# Reshaping a nanobody against general stress protein CsbD

The target is general stress protein CsbD from Betaproteobacteria, in a sequence that may cover just one domain of it. The binder is a 126-residue nanobody.

Target sequence: MTWDTIQGNWPHLTGQAKFRWDMLSGADLRSVAGDRGELSARIQERYGVSPEEAHAQVQNWEDSAHSSWLY

Starting nanobody: QVQLVESGGGSVQAGGSLRLSCAASGNTSNIIVFGWFRQAPGKEREGVAALNVRSGFTYYADSVKGRFTVSLDNAKNTVYLQMNSLKPEDTALYYCAALTPDSDDYYDLYNFFAYWGQGTQVTVSA

Predicted structure:
Amino acid sequence: MTWDTIQGNWPHLTGQAKFRWDMLSGADLRSVAGDRGELSARIQERYGVSPEEAHAQVQNWEDSAHSSWLY
Amino acid sequence: QVQLVESGGGSVQAGGSLRLSCAASGNTSNIIVFGWFRQAPGKEREGVAALNVRSGFTYYADSVKGRFTVSLDNAKNTVYLQMNSLKPEDTALYYCAALTPDSDDYYDLYNFFAYWGQGTQVTVSA
């Protein structure tokens, strides 16, 4: 699944994001609004990881994203 | 309105297997995803395995992929986690959780893991 598809379906994907990053609150995920950079920033903030590490985690998550994650 | 009760935890030697069960009761028709989470002492809770009820799609944390299998018995409203090739780092309190729509907020269509079990302990000895 591409990031354009992820962003367009973000409300349906917040459960999958919460599964991966349990420390992100519901409010965090709403504020991300499907923006890749905002997701990376929230991961850095909540997990205390470097921008490079957060980017790697987001890339891994995007590579695993599947259309069956939608409802 | 949904109750989740885990069972099947225990102690096992490294390389062993355990099967966890999570029985769901109450108003279960709105559950989208069953998820297994775990929390080891001094660590943040993490997602382990999940199953989408409608599609049957399963997904796993990288650390358990190939060793753990999530499955659902719809007739019993029971989700299972088969844990094989267990390692000491798998030692944790394991929780079952259910992803449901947020029915109380018309303007908020986000889905959340709203229901959680009390957890079952898994301990893996070296």
């Amino acid at each position: 699944m591409t990031w354009d598809t992820i962003q367009g379906n973000w409300p349906h994907l917040t459960g999958q994001a919460k599964f991966r990053w349990d420390m992100l609150s519901g409010a965090d995920l709403r504020s991300v609004a499907g923006d890749r950079g905002e997701l990376s920033a929230r991961i850095q903030e909540r997990y205390g990881v470097s921008p490079e590490e957060a980017h790697a985690q987001v890339q891994n998550w995007e590579d695993s994203a599947h259309s069956s994650w939608l409802y | 309105q949904v109750q989740l009760v885990e069972s099947g935890g225990g102690s096992v030697q490294a390389g062993g297997s355990l099967r966890l069960s999570c029985a769901a009761s109450g108003n279960t028709s709105n559950i989208i995803v069953f998820g297994w989470f775990r929390q080891a002492p001094g660590k943040e809770r993490e997602g382990v395995a999940a199953l989408n009820v409608r599609s049957g799609f399963t997904y796993y944390a990288d650390s358990v992929k190939g060793r753990f299998t999530v499955s659902l018995d719809n007739a019993k409203n029971t989700v299972y986690l088969q844990m094989n090739s267990l390692k000491p780092e798998d030692t944790a309190l394991y929780y079952c959780a259910a992803l449901t729509p947020d029915s109380d907020d018309y303007y908020d269509l986000y889905n959340f893991f709203a229901y959680w079990g009390q957890g079952t302990q898994v301990t893996v000895s070296a």

The site on the target includes a helical stretch from Trp10 to Phe19, the loop residues Asp22 and Met23, the helical Arg30, and the C-terminal region from His66 to Tyr71. Numbering runs sequentially along each chain rather than by an antibody scheme.

At the start, the nanobody's framework meets target Phe19, Asp22 and Met23. Its CDR2 loop reaches Gln16, Phe19 and the C-terminal region, while CDR3 lies along Pro11, Thr14 and Gly15 and extends to Arg30. Every structure and outcome here is computed, not measured, with effects judged by comparing predicted interfaces. Replacements are always in the binder, and each design is built on the current lead, initially the starting nanobody.

Design 1. Under p.Phe57Tyr/p.Leu109Gly/p.Asn111Gly/p.Phe113Trp, interaction with the target is predicted to be favoured. In CDR3, Phe113 only grazes the target, whereas the larger Trp113 rests against target Lys18 and Phe19 and hydrogen-bonds to the Gly15 backbone. Tryptophan suits such a spot, offering both a broad ring and an NH donor. Gly111 moves a backbone hydrogen bond from target Thr14 to Tyr71, Gly109 stays peripheral, and Tyr57 in CDR2 keeps the old ring's contacts. Binder Phe112 loses touch with target Arg30. No single replacement can claim the gain, and all four carry forward in the new lead.

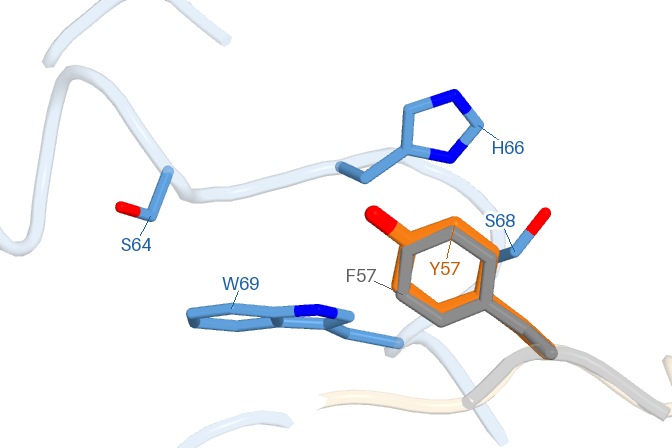
Position 57 with p.Phe57Tyr beside target Ser64, His66, Ser68 and Trp69, with the old side chain gray, the new one orange and target residues blue. These views use one predicted model apiece and draw its polar contacts as dashes; a bond that most other predictions lack is treated as absent in the text.

Design 2. The binder is modified through p.Asn52Phe/p.Tyr57Pro/p.Asp108Trp/p.Gly111Ala, and its predicted affinity falls sharply. The model cannot place it reliably, so only the old contacts offer clues. Binder Asn52 hydrogen-bonds to the target Ser68 backbone, Tyr57 covers His66, Ser68 and Trp69, Asp108 pairs with Arg30, and Gly111 bonds to Tyr71. Removing a ring and a salt bridge while stiffening the backbone with proline gives several possible causes. The lead stays.

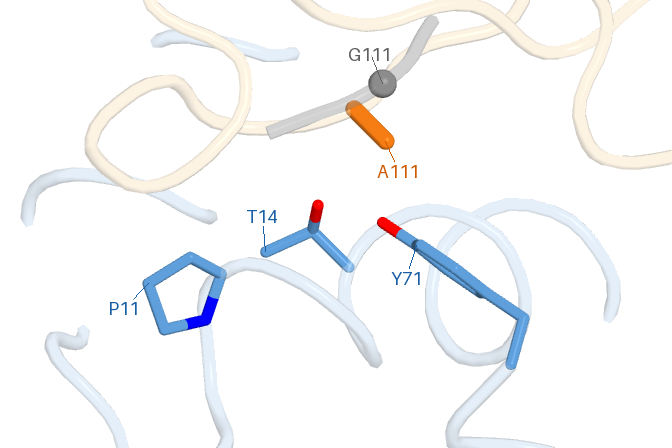
The p.Gly111Ala replacement with target Pro11, Thr14 and Tyr71.

Design 3. Predicted binding verdict for p.Tyr57Leu: much worsened. This replacement alone leaves the complex without a dependable arrangement, and it is dropped. Leucine is hydrophobic too, but its branched shape is probably a poor substitute for a flat ring lying against target His66, Ser68 and Trp69.

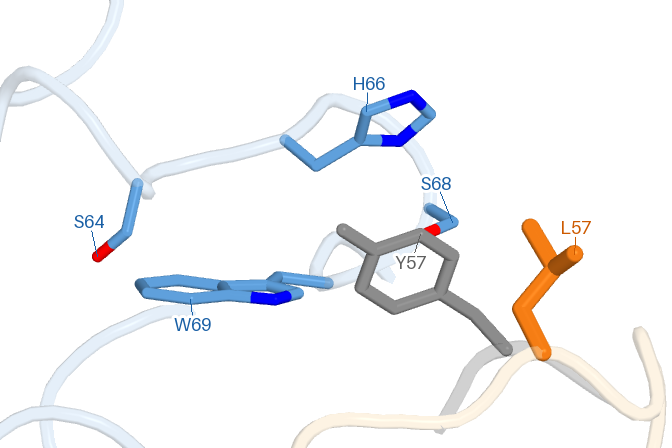
The p.Tyr57Leu replacement with target Ser64, His66, Ser68 and Trp69.

Design 4. From what the model says, p.Leu99Phe likely diminishes binding by a wide margin. In the lead, this CDR3 leucine sits against target Gly15, where the lack of a side chain lets the binder come close to the helix. With phenylalanine, no convincing complex emerges. A rigid ring may be hard to fit in the lead's binding orientation, and Leu99 is retained.

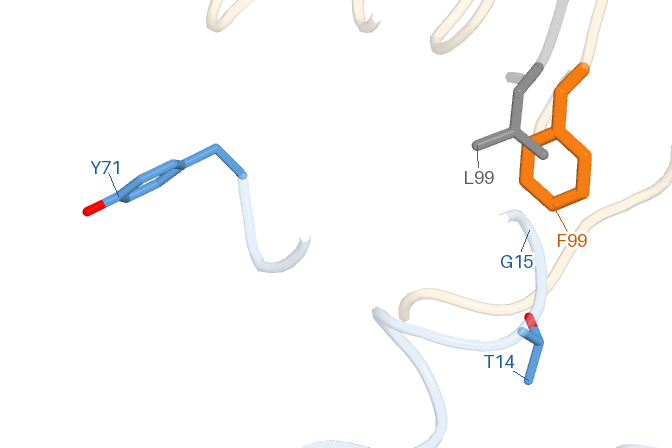
The p.Leu99Phe replacement with target Thr14, Gly15 and Tyr71.

Design 5. The p.Arg54Tyr/p.Ser55Asn/p.Tyr57Ala/p.Asp102Tyr variant is predicted to bind less tightly than the current lead. Tyr54 skims target Tyr71 as arginine does, and Asn55 preserves serine's hydrogen bond to the Ser68 backbone. Ala57, however, merely brushes Ser68, and Tyr102 in CDR3 gives up the salt bridge to target Arg30. Binder Tyr59 also leaves target Gln16 and Phe19 for a bond to the Trp69 backbone. The missing ring at 57 is a plausible contributor, though the contacts do not explain why alanine allows a defined complex when leucine does not. Nothing carries forward.

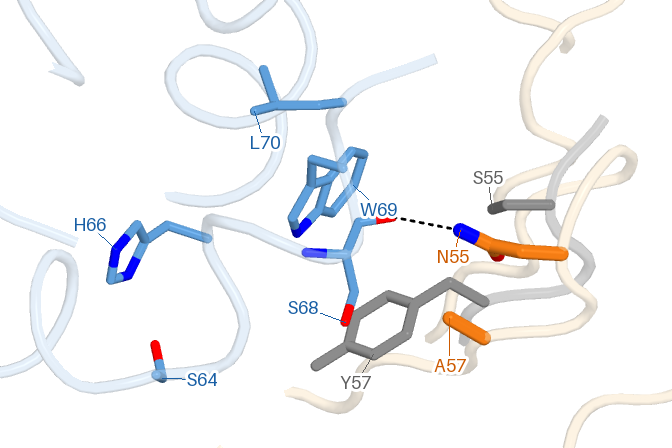
The p.Tyr57Ala/p.Ser55Asn replacements with target Ser64, His66, Ser68, Trp69 and Leu70.

Design 6. Think of p.Arg54Lys/p.Tyr57Phe as a neutral change for predicted binding. Phe57 covers target His66, Ser68 and Trp69 just as tyrosine does, suggesting that the ring matters more than its hydroxyl. Lys54 loses a faint contact with target Tyr71, and binder Asn52 lets go of the Ser68 backbone, with no evident net cost. The lead is unchanged.

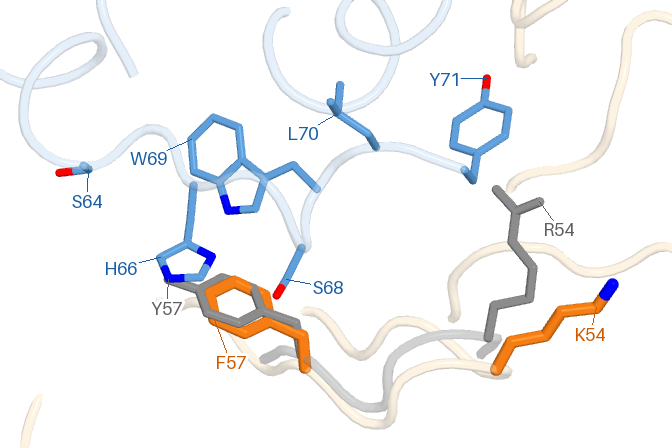
The p.Tyr57Phe/p.Arg54Lys replacements with target Ser64, His66, Ser68, Trp69, Leu70 and Tyr71.

Design 7. Under p.Asn52Arg/p.Arg54Phe/p.Leu99Met/p.Tyr107Leu, the modelled interaction is disfavoured. The long Arg52 extends asparagine's reach, bonding to the backbone of target Ser68, Trp69 and Tyr71 and leaning on both rings. Met99 keeps the Gly15 contact, and Leu107 trades light contacts with target His12 and Tyr71 for one with Gly26. Meanwhile Phe54 finds no lasting partner, and binder Asp102 loses its salt bridge to Arg30. The cause is unclear, but new hydrogen bonds evidently do not guarantee a better prediction. The design is set aside.

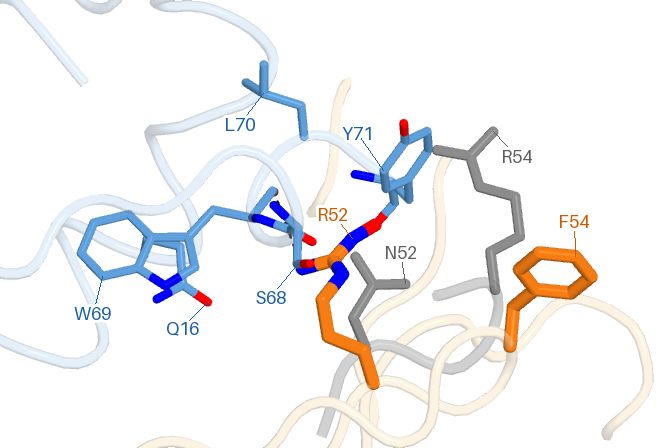
The p.Asn52Arg/p.Arg54Phe replacements with target Gln16, Ser68, Trp69, Leu70 and Tyr71.

Design 8. With p.Ala50Lys/p.Tyr110Asn, the binder's computed affinity drops steeply. No trustworthy binding mode remains. In the lead, the small Ala50 of CDR2 touches target Phe19, while Tyr110 of CDR3 spans Trp10, Pro11, Thr14 and Arg30. Lysine brings length and charge to a close hydrophobic contact, and asparagine is too short to cover what tyrosine does. Either could be responsible, and neither is kept.

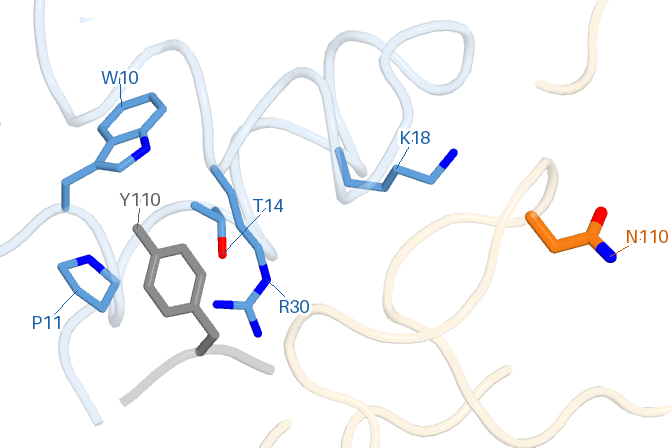
The p.Tyr110Asn replacement, with the variant laid onto the earlier design's pose, beside target Trp10, Pro11, Thr14, Lys18 and Arg30.

Design 9. The verdict on p.Tyr59Ala/p.Tyr107Leu/p.Gly111Ile/p.Trp113Tyr is that predicted binding is greatly worsened. Again the model finds no reliable fit. Alanine removes the CDR2 tyrosine that bonds to target Gln16 and rests on Phe19 and Trp69, while Tyr113 shrinks the ring beside Lys18 and Phe19. Isoleucine adds bulk where Gly111 bonds to target Tyr71, and Leu107 replaces a marginal contact. Weakening both sides of the Phe19 patch may be costly, but the effects cannot be separated. The lead stands.

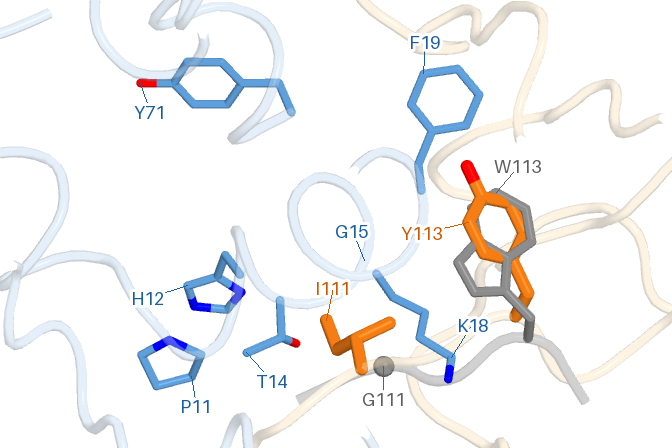
The p.Gly111Ile/p.Trp113Tyr replacements with target Pro11, His12, Thr14, Gly15, Lys18, Phe19 and Tyr71.

Design 10. According to the model, p.Gly109His/p.Trp113Phe likely diminishes binding. His109 remains at the edge, near target Pro11 and His12. Phe113 cannot donate tryptophan's hydrogen bond to the Gly15 backbone, and only grazes Gly15 and Lys18. Binder Asn52 also loses its bond to Ser68, and added contacts from binder Phe37 and Phe112 do not make up the difference. This points toward the value of Trp113 without isolating it, and both replacements are dropped.

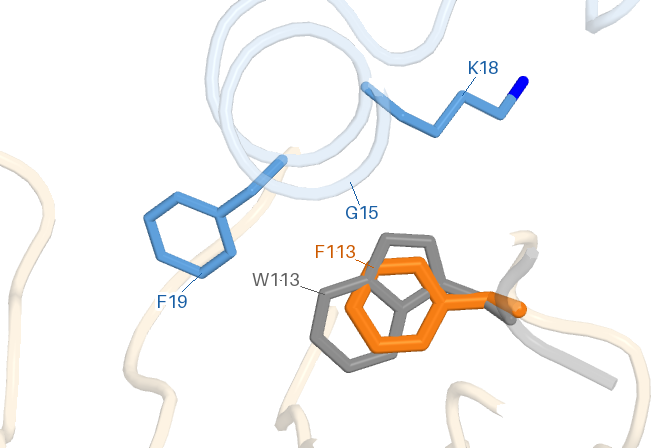
The p.Trp113Phe replacement with target Gly15, Lys18 and Phe19.

Design 11. The p.Tyr107Arg/p.Gly109Leu variant is expected to bind about as tightly as the current lead. Arg107 loses tyrosine's light touch on target His12 and Tyr71, and Leu109 skirts Pro11, His12 and Tyr71 much as glycine does. Both positions appear to contribute little, so the glycine at 109 probably does not account for the gain in Design 1. The lead is kept.

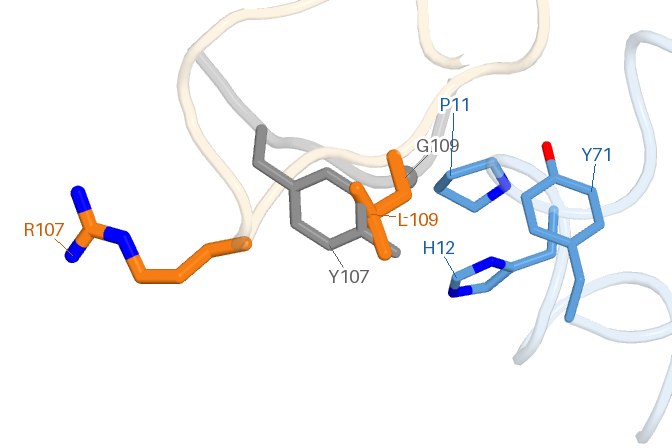
The p.Gly109Leu/p.Tyr107Arg replacements with target Pro11, His12 and Tyr71.

Design 12. Think of p.Asn52Leu/p.Gly111Val as an upgrade to predicted binding. Leu52 exchanges a hydrogen bond to the target Ser68 backbone for a nonpolar contact with Trp69, whose large ring is a natural partner for leucine. Val111 shifts its backbone hydrogen bond from target Tyr71 to Thr14, and binder Tyr59 loses its bond to Gln16. This comparison cannot apportion the credit, and both replacements enter the new lead.

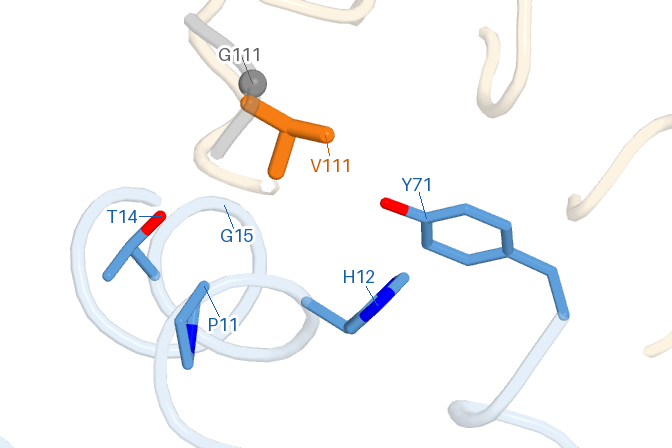
The p.Gly111Val replacement with target Pro11, His12, Thr14, Gly15 and Tyr71.

Design 13. Under p.Ala50Asp/p.Leu99Phe/p.Asp102Glu/p.Tyr110His, the model predicts a less favourable interaction. The binder shifts on the target, drawing its Tyr57 and Tyr59 toward Ser64. Asp50 keeps the Phe19 contact and adds a hydrogen bond to target Gln16, while Phe99 meets Gly15 and Tyr71, so a ring at 99 can be housed in this altered orientation. But Glu102 does not hold target Arg30, and His110 keeps none of tyrosine's contacts with Trp10, Pro11, Thr14 and Arg30. Losing that end of the interface may outweigh the additions. The lead does not change.

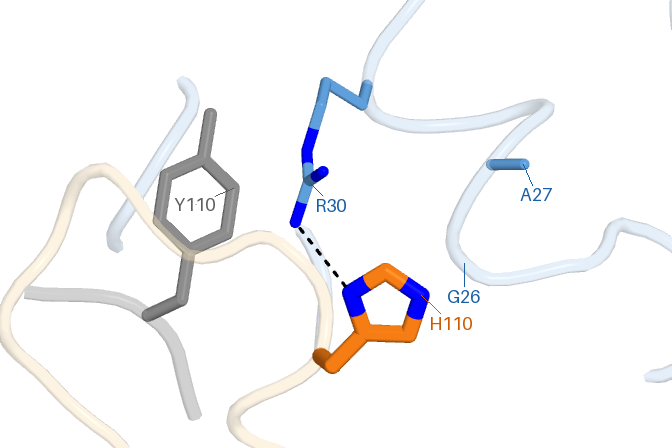
The p.Tyr110His replacement, with the old binder laid onto the new pose, beside target Gly26, Ala27 and Arg30.

Design 14. The binder takes on p.Tyr59Asp/p.Gly109Asp, and its predicted affinity falls. Asp59 hydrogen-bonds to target Trp69 but gives up the ring's contact across Gln16, Phe19 and Trp69. Binder Val33, Ala50 and Leu52 pick up contacts around Ser68 and Trp69, and Asp109 stays marginal. A short, charged group on a largely aromatic patch is the likelier problem, although the two replacements are not separated. Neither is adopted.

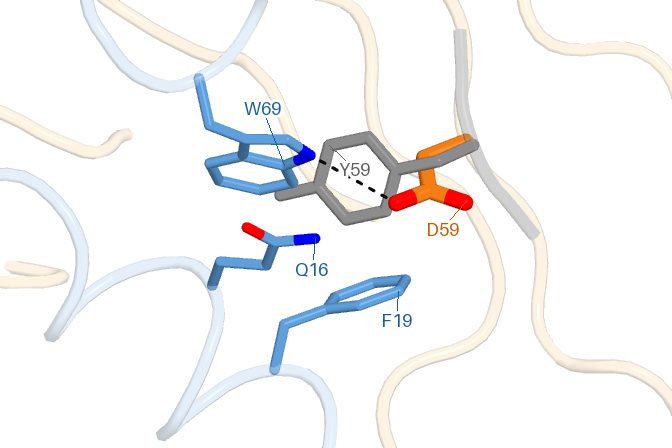
The p.Tyr59Asp replacement with target Gln16, Phe19 and Trp69.

Design 15. Predicted binding verdict for p.Val111Gly: improved. Gly111 loses the backbone hydrogen bond to target Thr14 and only brushes Pro11, Thr14 and Tyr71, while binder Trp113 sits less closely against Gly15. An unfavourable approach between binder Arg45 and target Lys18, both positive, also disappears. That relief or glycine's flexibility may help, though the contacts give no firm answer. This becomes the lead. Since it differs from Design 1 only by Leu52, that leucine earns credit of its own.

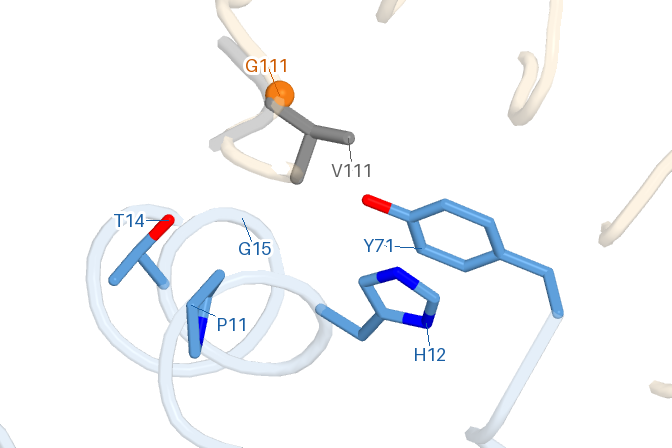
The p.Val111Gly replacement with target Pro11, His12, Thr14, Gly15 and Tyr71.

Design 16. From what the model says, p.Asp102Ser/p.Gly109Gln likely leaves binding about the same. Gln109 stays on the rim, near target Pro11 and Tyr71. Ser102 gives up the salt bridge to target Arg30, perhaps affordably because binder Asp108 also pairs with that arginine. This cautions against blaming the same lost bridge for the results of Designs 5, 7 and 13. The lead stays.

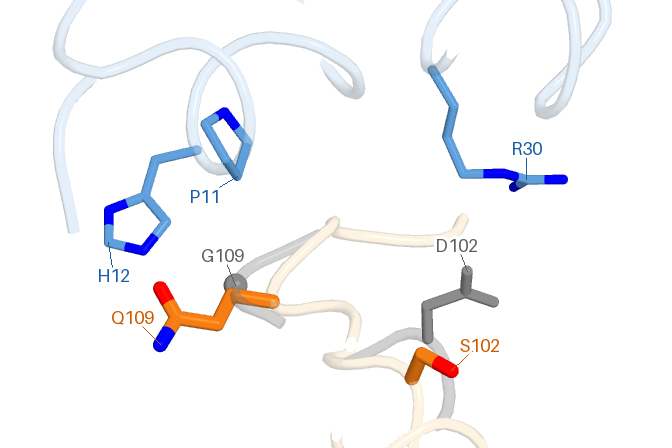
The p.Gly109Gln/p.Asp102Ser replacements with target Pro11, His12 and Arg30.

The best design overall is Design 15, which carries p.Asn52Leu/p.Phe57Tyr/p.Leu109Gly/p.Asn111Gly/p.Phe113Trp relative to the start. It is predicted to bind far better than the starting nanobody, with a confidently modelled interface.

Final nanobody: QVQLVESGGGSVQAGGSLRLSCAASGNTSNIIVFGWFRQAPGKEREGVAALLVRSGYTYYADSVKGRFTVSLDNAKNTVYLQMNSLKPEDTALYYCAALTPDSDDYYDGYGFWAYWGQGTQVTVSA

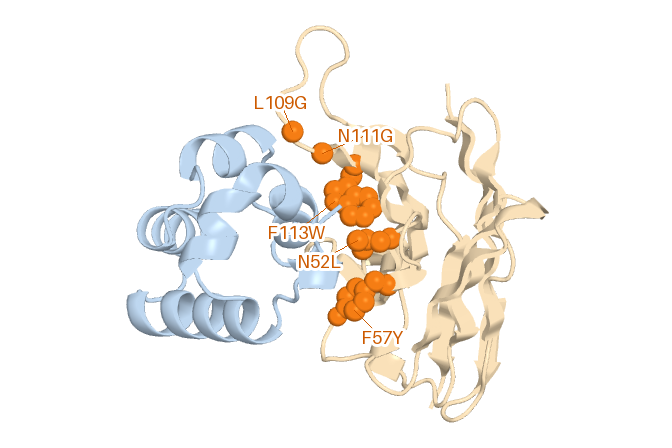
The whole final complex, with the target pale blue, the binder pale orange and side chains that differ from the start shown as orange spheres.

The predictions favour a binder that covers this target's aromatic and helical surfaces with well-fitted side chains. In CDR2, that means leucine at 52 against target Trp69 and an aromatic ring at 57, tyrosine or phenylalanine, over His66, Ser68 and Trp69. In CDR3, it means leucine at 99 beside target Gly15 and glycine rather than valine at 111. Evidence from combined replacements also supports a small Ala50 and an aromatic Tyr59 at target Phe19, Tyr110 across Trp10, Pro11, Thr14 and Arg30, and Trp113 at Gly15 and Lys18.

The framework contacts with target Phe19, Asp22 and Met23 persist, including binder Arg45's salt bridge to Asp22, but are never tested by replacement. Binder Asp108 pairs with target Arg30, while Asp102 looks dispensable and positions 54, 107 and 109 appear tolerant. The predictions argue against leucine at 57, phenylalanine at 99 and shrinking the rings at 59, 110 or 113, and they do not reward extra hydrogen bonds that come at the expense of a broad aromatic contact.